# A nanobody against an Hsp20/alpha-crystallin protein: replacements at the interface

## The target and its site

The target is an Hsp20/alpha-crystallin family protein from a Chloroflexota bacterium; proteins of this family are typically small heat-shock chaperones. The binder is a nanobody. Every structure and every change in binding described here is the output of a computer model that judges predicted interfaces, not a laboratory measurement.

Target sequence: MQILIWRRSQLPRGSFEEEHVGLDVAWEPDMDVFELPDEFLLMLCLPGVRAEALEMALVGRTLVVSGERNLSIPEGAVAHLIESNTGRFERRIRLPANVDAGSLRTEMVDGQLNVNLRKQSPARTVRVSVQAGS

Starting nanobody sequence: QVQLVETGGGLVQAGGSLRLSCAASGNDFRKYDMGWYRQAPGKQRELVAAIGRDGWIIYADSVQGRFTISRDNAKNAVYLQMNSLTPEDTAVYFCNAQAYSVATGTTLNDYWGQGTQVTVSS

Predicted starting complex, target first:
């Protein structure tokens, strides 16, 4: 039995803010956030999740990480204890205003998703697309 | 690989409503997270609402409760229903499609429409 909605403890006030996830989310991955001199590093715990099954979006200042971790039951097995989280997962976090969104980089290492974002230079400009479809 | 065309903008009086549409053409619409952004004169472009390929929805605080985003994967379309409009909602509204691949660790790929003007008079 899993809870339809599940949330972790809130982040300290100041630079990052946790955002509410939708009602269809079965679990939220654990996340550590680090600040370095010129970048931020977020580490999400996603054991058993393949990089191809991960979805990520950065909308406004909110980073959304989502996907699904399916229970792999061995053929012919009888389950006696299942404590691992399964089903759709999602984690939302609002980034500080000084993040350079175009610098987003990710790497999956040993079941941990690493997300790097550089701090934004004050001189960066807003880009507007000039290639419109009709 | 996706082209976006916004329609539905125009002039409306304060308190009124508009419905914006974004038609997507090109490759597999279902793989994109879709969004609406707006830019008023002299301001930076800002998020209005976004809807993910797997169903998550995000609204900017300034439009929460007044605007509704939706998508129709069969029609390759995204909509923004805008109610209770005020002059502060006056802006060019842009449709956005975003796809990011964690598997390749690549840069964020965005596609933008040309925008549609929304003007709210008092």
């Amino acid at each position: 039995m899993q809870i339809l909605i599940w949330r972790r403890s809130q982040l300290p006030r100041g630079s990052f803010e946790e955002e509410h996830v939708g009602l269809d989310v079965a679990w939220e991955p654990d996340m550590d956030v680090f600040e370095l001199p010129d970048e931020f590093l977020l580490m999400l715990c996603l054991p058993g999740v393949r990089a191809e099954a991960l979805e990520m979006a950065l909308v406004g200042r909110t980073l959304v990480v989502s996907g699904e971790r399916n229970l792999s039951i061995p053929e012919g097995a009888v389950a006696h204890l299942i404590e691992s989280n399964t089903g759709r997962f999602e984690r939302r976090i609002r980034l500080p205003a000084n993040v350079d969104a175009g610098s987003l980089r990710t790497e999956m290492v040993d079941g941990q998703l690493n997300v790097n974002l550089r701090k934004q230079s004050p001189a960066r400009t807003v880009r507007v697309s000039v290639q419109a479809g009709s | 690989q996706v082209q976006l065309v916004e329609t539905g903008g125009g002039l409306v009086q304060a308190g009124g409503s508009l419905r914006l549409s974004c038609a997507a053409s090109g490759n597999d619409f279902r793989k994109y997270d879709m969004g609406w952004y707006r830019q008023a004169p002299g301001k930076q472009r800002e998020l209005v609402a976004a809807i993910g390929r797997d169903g998550w929805i995000i609204y900017a605080d300034s439009v929460q409760g007044r605007f509704t985003i939706s998508r129709d994967n069969a029609k390759n379309a995204v909509y923004l229903q805008m109610n209770s409009l005020t002059p502060e909602d006056t802006a060019v509204y842009f449709c956005n499609a975003q796809a990011y691949s964690v598997a390749t660790g690549t840069t964020l790929n965005d596609y933008w429409g040309q925008g549609t003007q929304v003007t709210v008079s008092s």

Residues are numbered sequentially along each chain. The target's strand L54 to V59 forms the centre of the site, offering L54, M56, A57 and V59 as greasy surface. Charged residues surround it, among them E52, E55, E68, R88 and R92. In the starting model, nanobody W56 covers target A57, V59 and V64, while Y100 and V102 reach L54 or M56. Nanobody D54 pairs with target R88 but also sits near E55, which carries the same charge.

## D110M

The replacement of D110, in CDR3, gives a mutant with higher predicted affinity, and it becomes the parent sequence. D110 has no steady target contact; M110 lightly touches target L58. Elsewhere, the Y37 side chain gains a hydrogen bond to the backbone of target G60. A plausible reason is that a greasy side chain suits the neighbourhood of L58 better than a charged one.

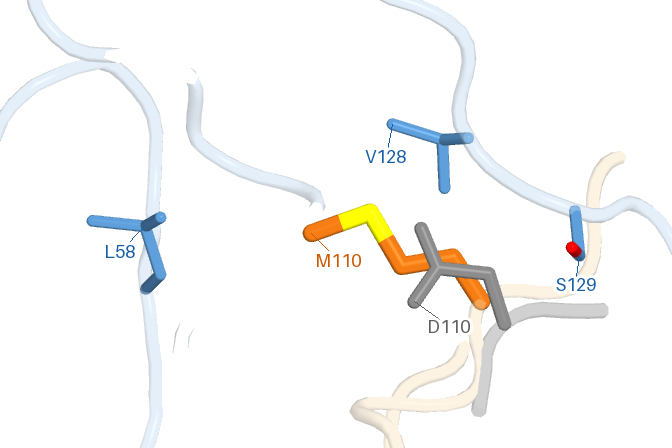
Close-up of D110M, with the old side chain gray, the new one orange and target residues L58, V128 and S129 blue. The close-ups each come from a single predicted structure, whose polar contacts are dashed; only those that persist from model to model count as bonds in the text.

## D33P + D54Y + V102P

This mutant changes CDR1, CDR2 and CDR3 together. It ranks higher than its parent and is carried forward. P33 touches target E55 as well as A57, and P102 contacts A51 and L54 instead of L54 and M56. Y54 gives up D54's salt bridge with target R88, but spreads over E55, S66, G67 and R88 and bonds to the backbone of A53. The whole pose shifts, and R53 loses its salt bridge with E55. Removing two acids near E55 may help, though the three replacements cannot be separated.

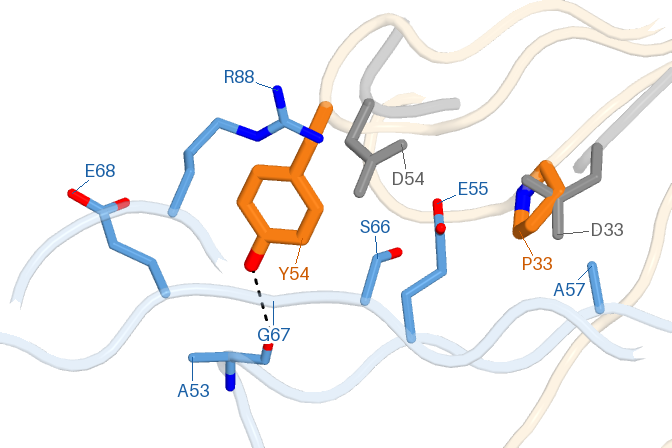
Close-up of D33P and D54Y, with target residues including A53, E55, S66, G67 and R88.

## Y32N

Predicted affinity is essentially unchanged for this CDR1 replacement, so the parent sequence stays. Y32 makes no steady contact with the target, and N32 only grazes E55. The position probably lies too far out for this exchange of side chains to matter much.

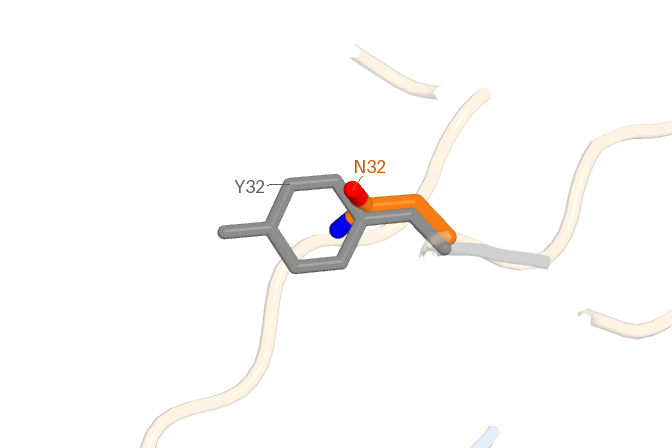
Close-up of Y32N, where no target residue is near enough to be drawn.

## K31L + P33D + P102V

Predicted binding is weaker for this mutant, and the parent sequence is retained. Position 31 has no steady contact before or after. V102 keeps P102's contacts with target A51 and L54, whereas D33 returns a negative charge beside E55. Side-chain hydrogen bonds from R53, Y54 and W56 disappear, although Y100 and A103 gain contacts. Repulsion between D33 and E55 may contribute, but the combination does not isolate it.

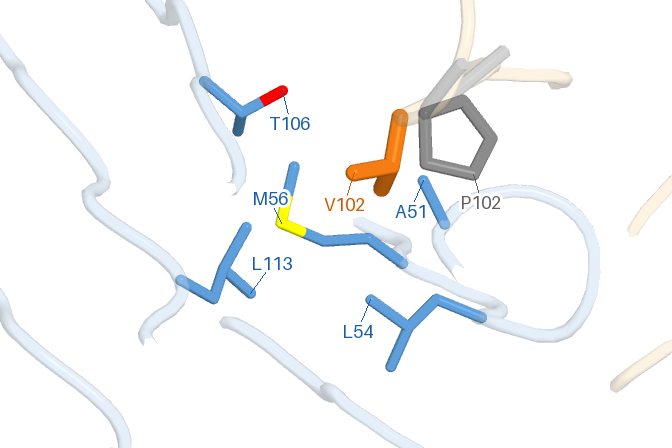
Close-up of P102V, with target residues A51, L54, M56, T106 and L113.

## G52P + I58R + Y100F

The mutant ranks far lower, and the parent sequence stays. The model no longer places the nanobody reliably, so no new contacts can be read. In the parent, G52 lightly touches target E55, I58 lies against V59 and R92, and Y100 contacts L54, M56 and T106, with a hydrogen bond to T106. R58 would bring a positive charge towards R92, a possible cause, but any of the three replacements could be responsible.

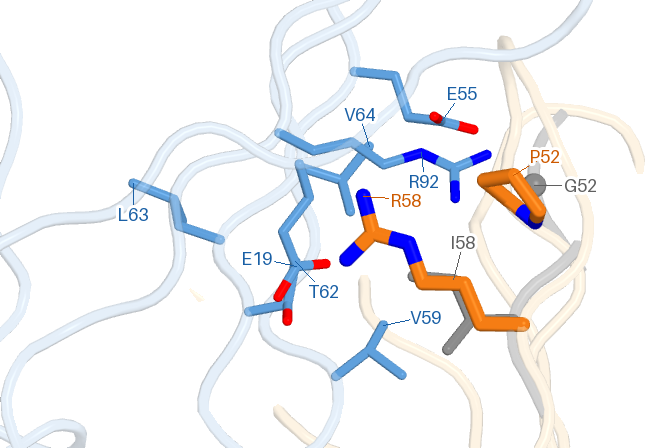
Close-up of G52P and I58R laid onto the parent's pose, with target residues including E55, V59, T62 and R92.

## K31L + Y54R + P102I

This combination is expected to reduce affinity, and it is not carried forward. R54 forms a salt bridge with target E68 but lies near the like-charged R88, and it loses Y54's broad contact with E55, S66, G67 and R88. I102 exchanges A51 for M56 and keeps L54, while L31 still makes no steady contact. The new salt bridge may not repay the lost tyrosine surface, though the replacements are tested together.

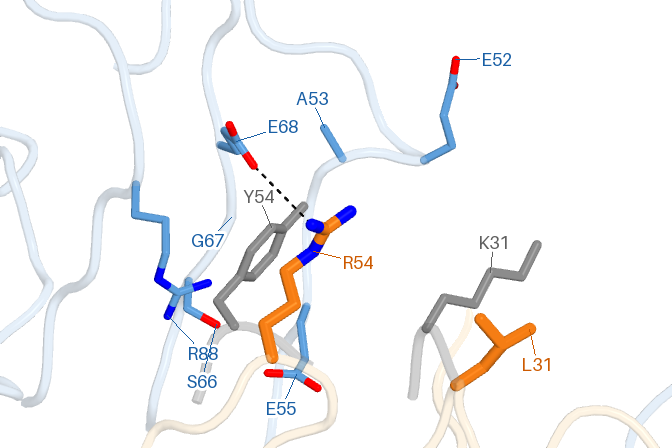
Close-up of K31L and Y54R, with target residues including E55, S66, E68 and R88.

## W56R + Y100F + P102L

Predicted affinity decreases greatly, and the parent sequence remains. W56 is the nanobody's most extensive contact: it lies against target E55, A57, V59, V64 and E90 and hydrogen-bonds to E55 and S66. Y100 and P102 both touch L54. With all three replaced, the model finds no dependable placement. Arginine cannot supply tryptophan's large aromatic surface, a likely but unisolated cause.

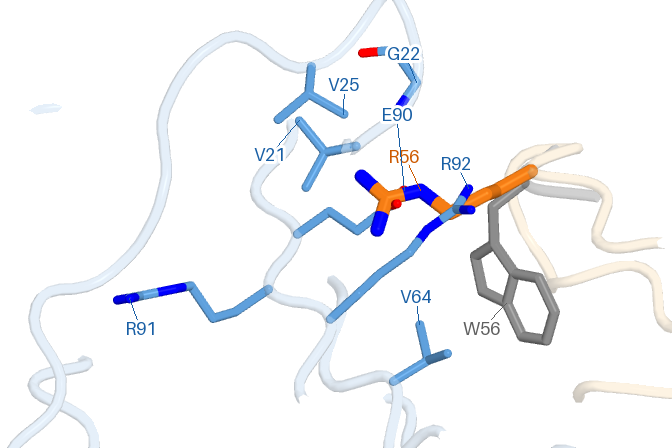
Close-up of W56R laid onto the parent's pose, with target residues including V25, V64, E90 and R92.

## T107I

The T107I mutant ranks level with its parent, which is kept. T107, in CDR3, grazes target L104 and R105, and I107 has no steady contact. A backbone hydrogen bond between nanobody T106 and target T106 is lost, while I57 gains one to R92. So slight a contact at position 107 probably has little to lose.

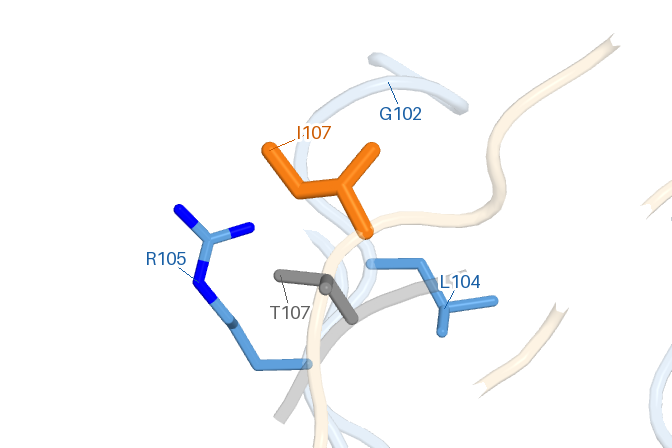
Close-up of T107I, with target residues G102, L104 and R105.

## G52K + Y54V + W56R

Three CDR2 replacements leave a mutant with far weaker predicted binding, and the parent sequence stays. No reliable placement survives to show new contacts. V54 is smaller than the tyrosine that covers target E55, S66, G67 and R88, and R56 again removes the tryptophan. Loss of aromatic surface is a reasonable explanation, but K52 may also contribute.

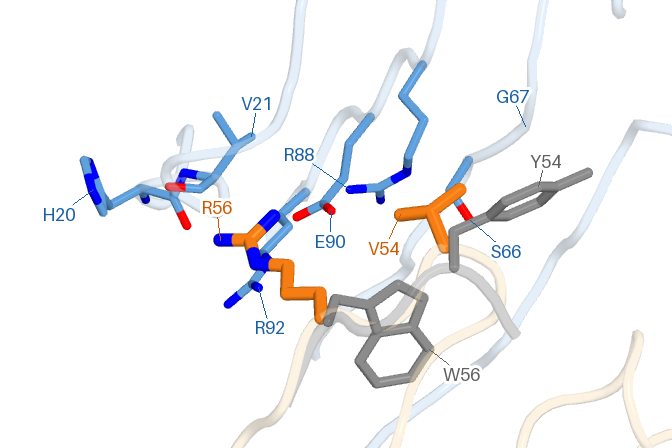
Close-up of Y54V and W56R laid onto the parent's pose, with target residues including S66, G67, R88 and E90.

## T106H

Predicted affinity hardly moves, and the parent sequence is kept. The backbone hydrogen bond between nanobody position 106 and target T106 remains. H106 adds side-chain contact with target T106 and a hydrogen bond to its backbone. The contacts do not explain why these additions bring no clear gain.

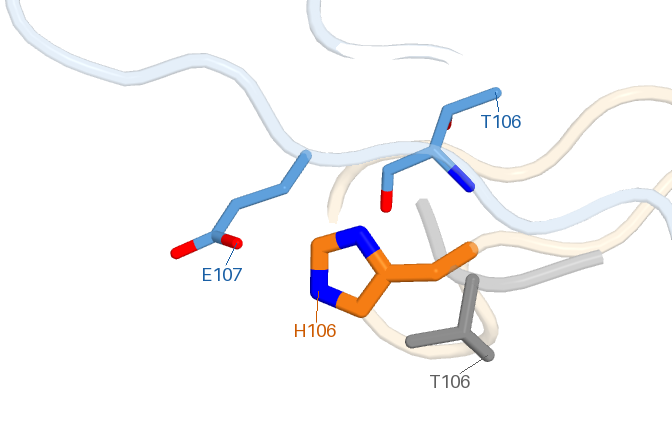
Close-up of T106H, with target residues T106 and E107.

## P33A + I57Q + Y100M

This mutant is expected to enhance affinity, and it becomes the new parent sequence. A33 touches target E55 and A57 more lightly than P33, and Q57 grazes R92 much as I57 did. M100 gives up Y100's hydrogen bond to T106 but keeps L54 and M56. L108 gains contact with M56, and Y54 with A53. Flexible, greasy methionine plausibly suits L54 and M56, but the benefit belongs to the set.

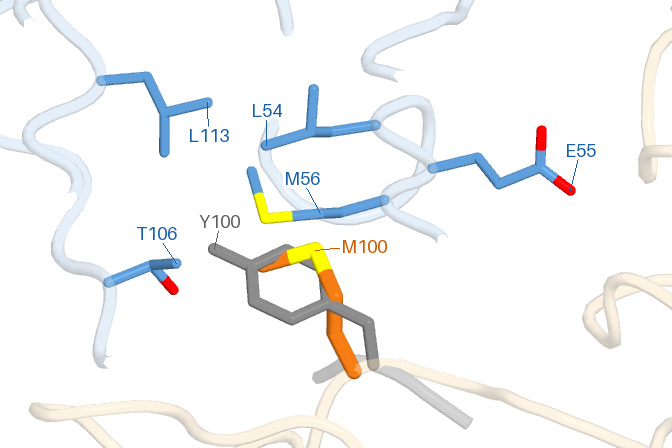
Close-up of Y100M, with target residues L54, E55, M56, T106 and L113.

## Q98N + M100F + M110G

Predicted binding is far weaker, so the parent sequence stays. Q98 rests against target A57 and hydrogen-bonds to the backbone of L58; the shorter N98 only brushes L58. F100 keeps M56 but loses L54, and G110 loses M110's contact with L58. Backbone bonds from nanobody T106 to target T106 vanish too. Lost side-chain reach probably matters, without showing which replacement costs most.

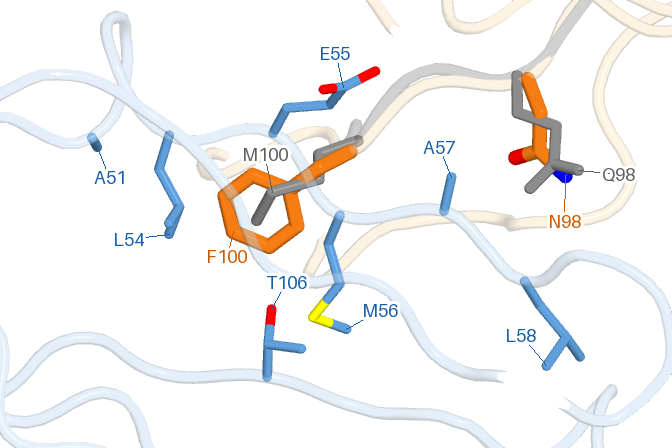
Close-up of Q98N and M100F, with target residues including L54, M56, A57 and L58.

## G52Y

On its own, this CDR2 replacement ranks far lower, and it is rejected. G52 makes only light contact with target E55, yet with Y52 the model cannot settle the nanobody on the site. The likely problem is size: a bulky side chain appears where glycine has none.

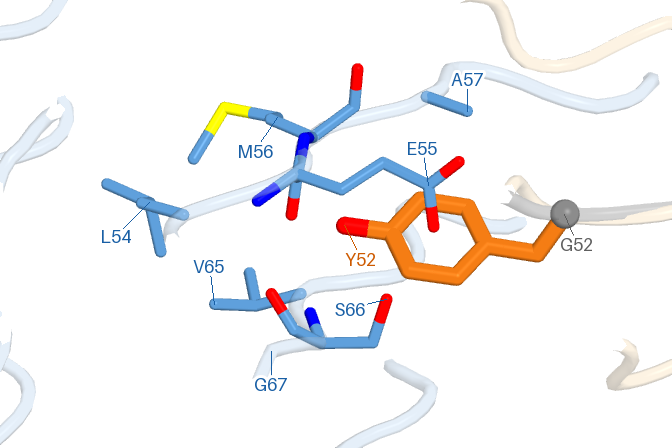
Close-up of G52Y laid onto the parent's pose, with target residues including E55, M56, S66 and G67.

## Y54R

Tested alone, Y54R lowers predicted affinity, and the parent sequence stays. Y54 lies against target A53, E55, S66, G67 and R88 and bonds to the backbone of A53. R54 keeps only a hydrogen bond from its own backbone to R88, though R53 gains one to the backbone of L54. Like charge near R88 and lost aromatic surface may both count.

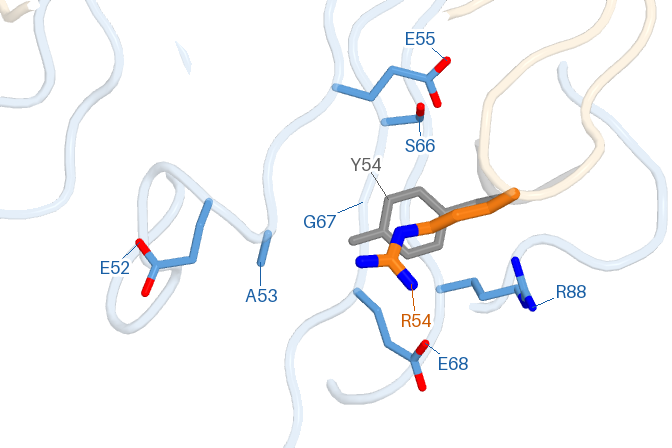
Close-up of Y54R, with target residues including A53, E55, S66, E68 and R88.

## W56R

This single replacement also makes predicted binding far weaker, and the parent sequence is unchanged. All of W56's contacts, from target E55 and A57 to V59, V64, S66 and E90, lose their reliable placement. Here the effect belongs to position 56 alone, and the loss of a large aromatic side chain is the simplest inference.

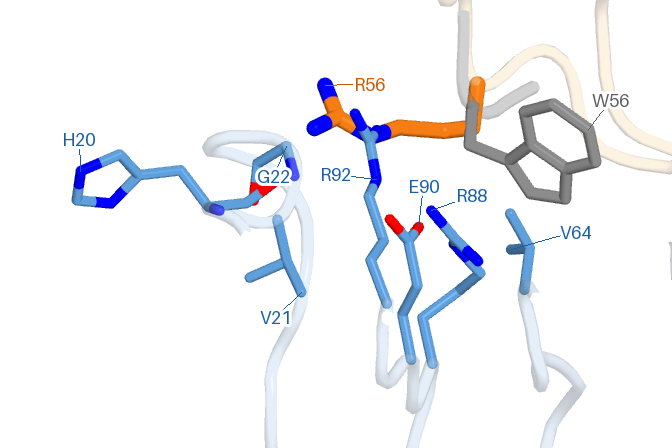
Close-up of W56R laid onto the parent's pose, with target residues including V64, R88, E90 and R92.

## The final design

The best design overall is the P33A + I57Q + Y100M mutant, which also carries D54Y, V102P and D110M from earlier rounds. It ranks far higher than the starting nanobody in the predictions.

Final nanobody sequence: QVQLVETGGGLVQAGGSLRLSCAASGNDFRKYAMGWYRQAPGKQRELVAAIGRYGWQIYADSVQGRFTISRDNAKNAVYLQMNSLTPEDTAVYFCNAQAMSPATGTTLNMYWGQGTQVTVSS

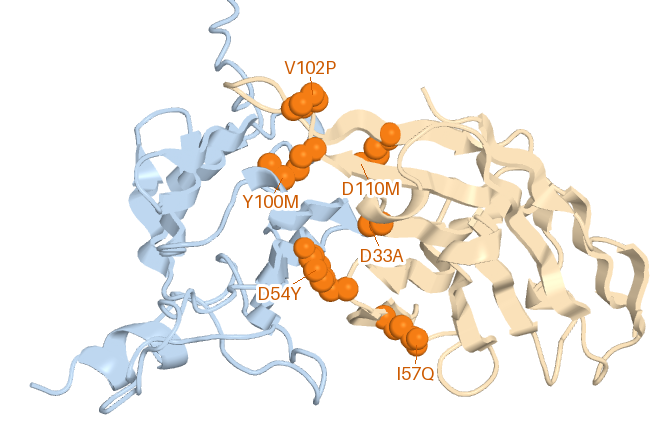
The whole final complex, with the target pale blue, the nanobody pale orange and the side chains that differ from the start as orange spheres.

## What this target wants from a binder

The predictions favor a broad aromatic and greasy surface over the target's L54 to V59 strand, with polar groups at its edges. Position 56 carries the clearest demand: keep tryptophan and avoid arginine. Position 54 favors tyrosine over arginine, also shown by a single replacement. Position 52 favors glycine; tyrosine alone is strongly unfavorable, and proline and lysine appear only in failing combinations.

In CDR3, methionine at 110 is favored over aspartate, and glycine there appears only in a much weaker combination. Methionine at 100 looks suitable against L54 and M56, while phenylalanine occurs only in failing sets. Glutamine at 98 and proline at 102 are sensible to keep, but their alternatives are never tested alone. The same doubt covers position 33, where a small uncharged residue seems safer than aspartate beside E55, and position 58, where isoleucine seems safer than arginine near R92. Positions 32, 106 and 107 tolerate the replacements tried, so they offer room for change but little expected gain.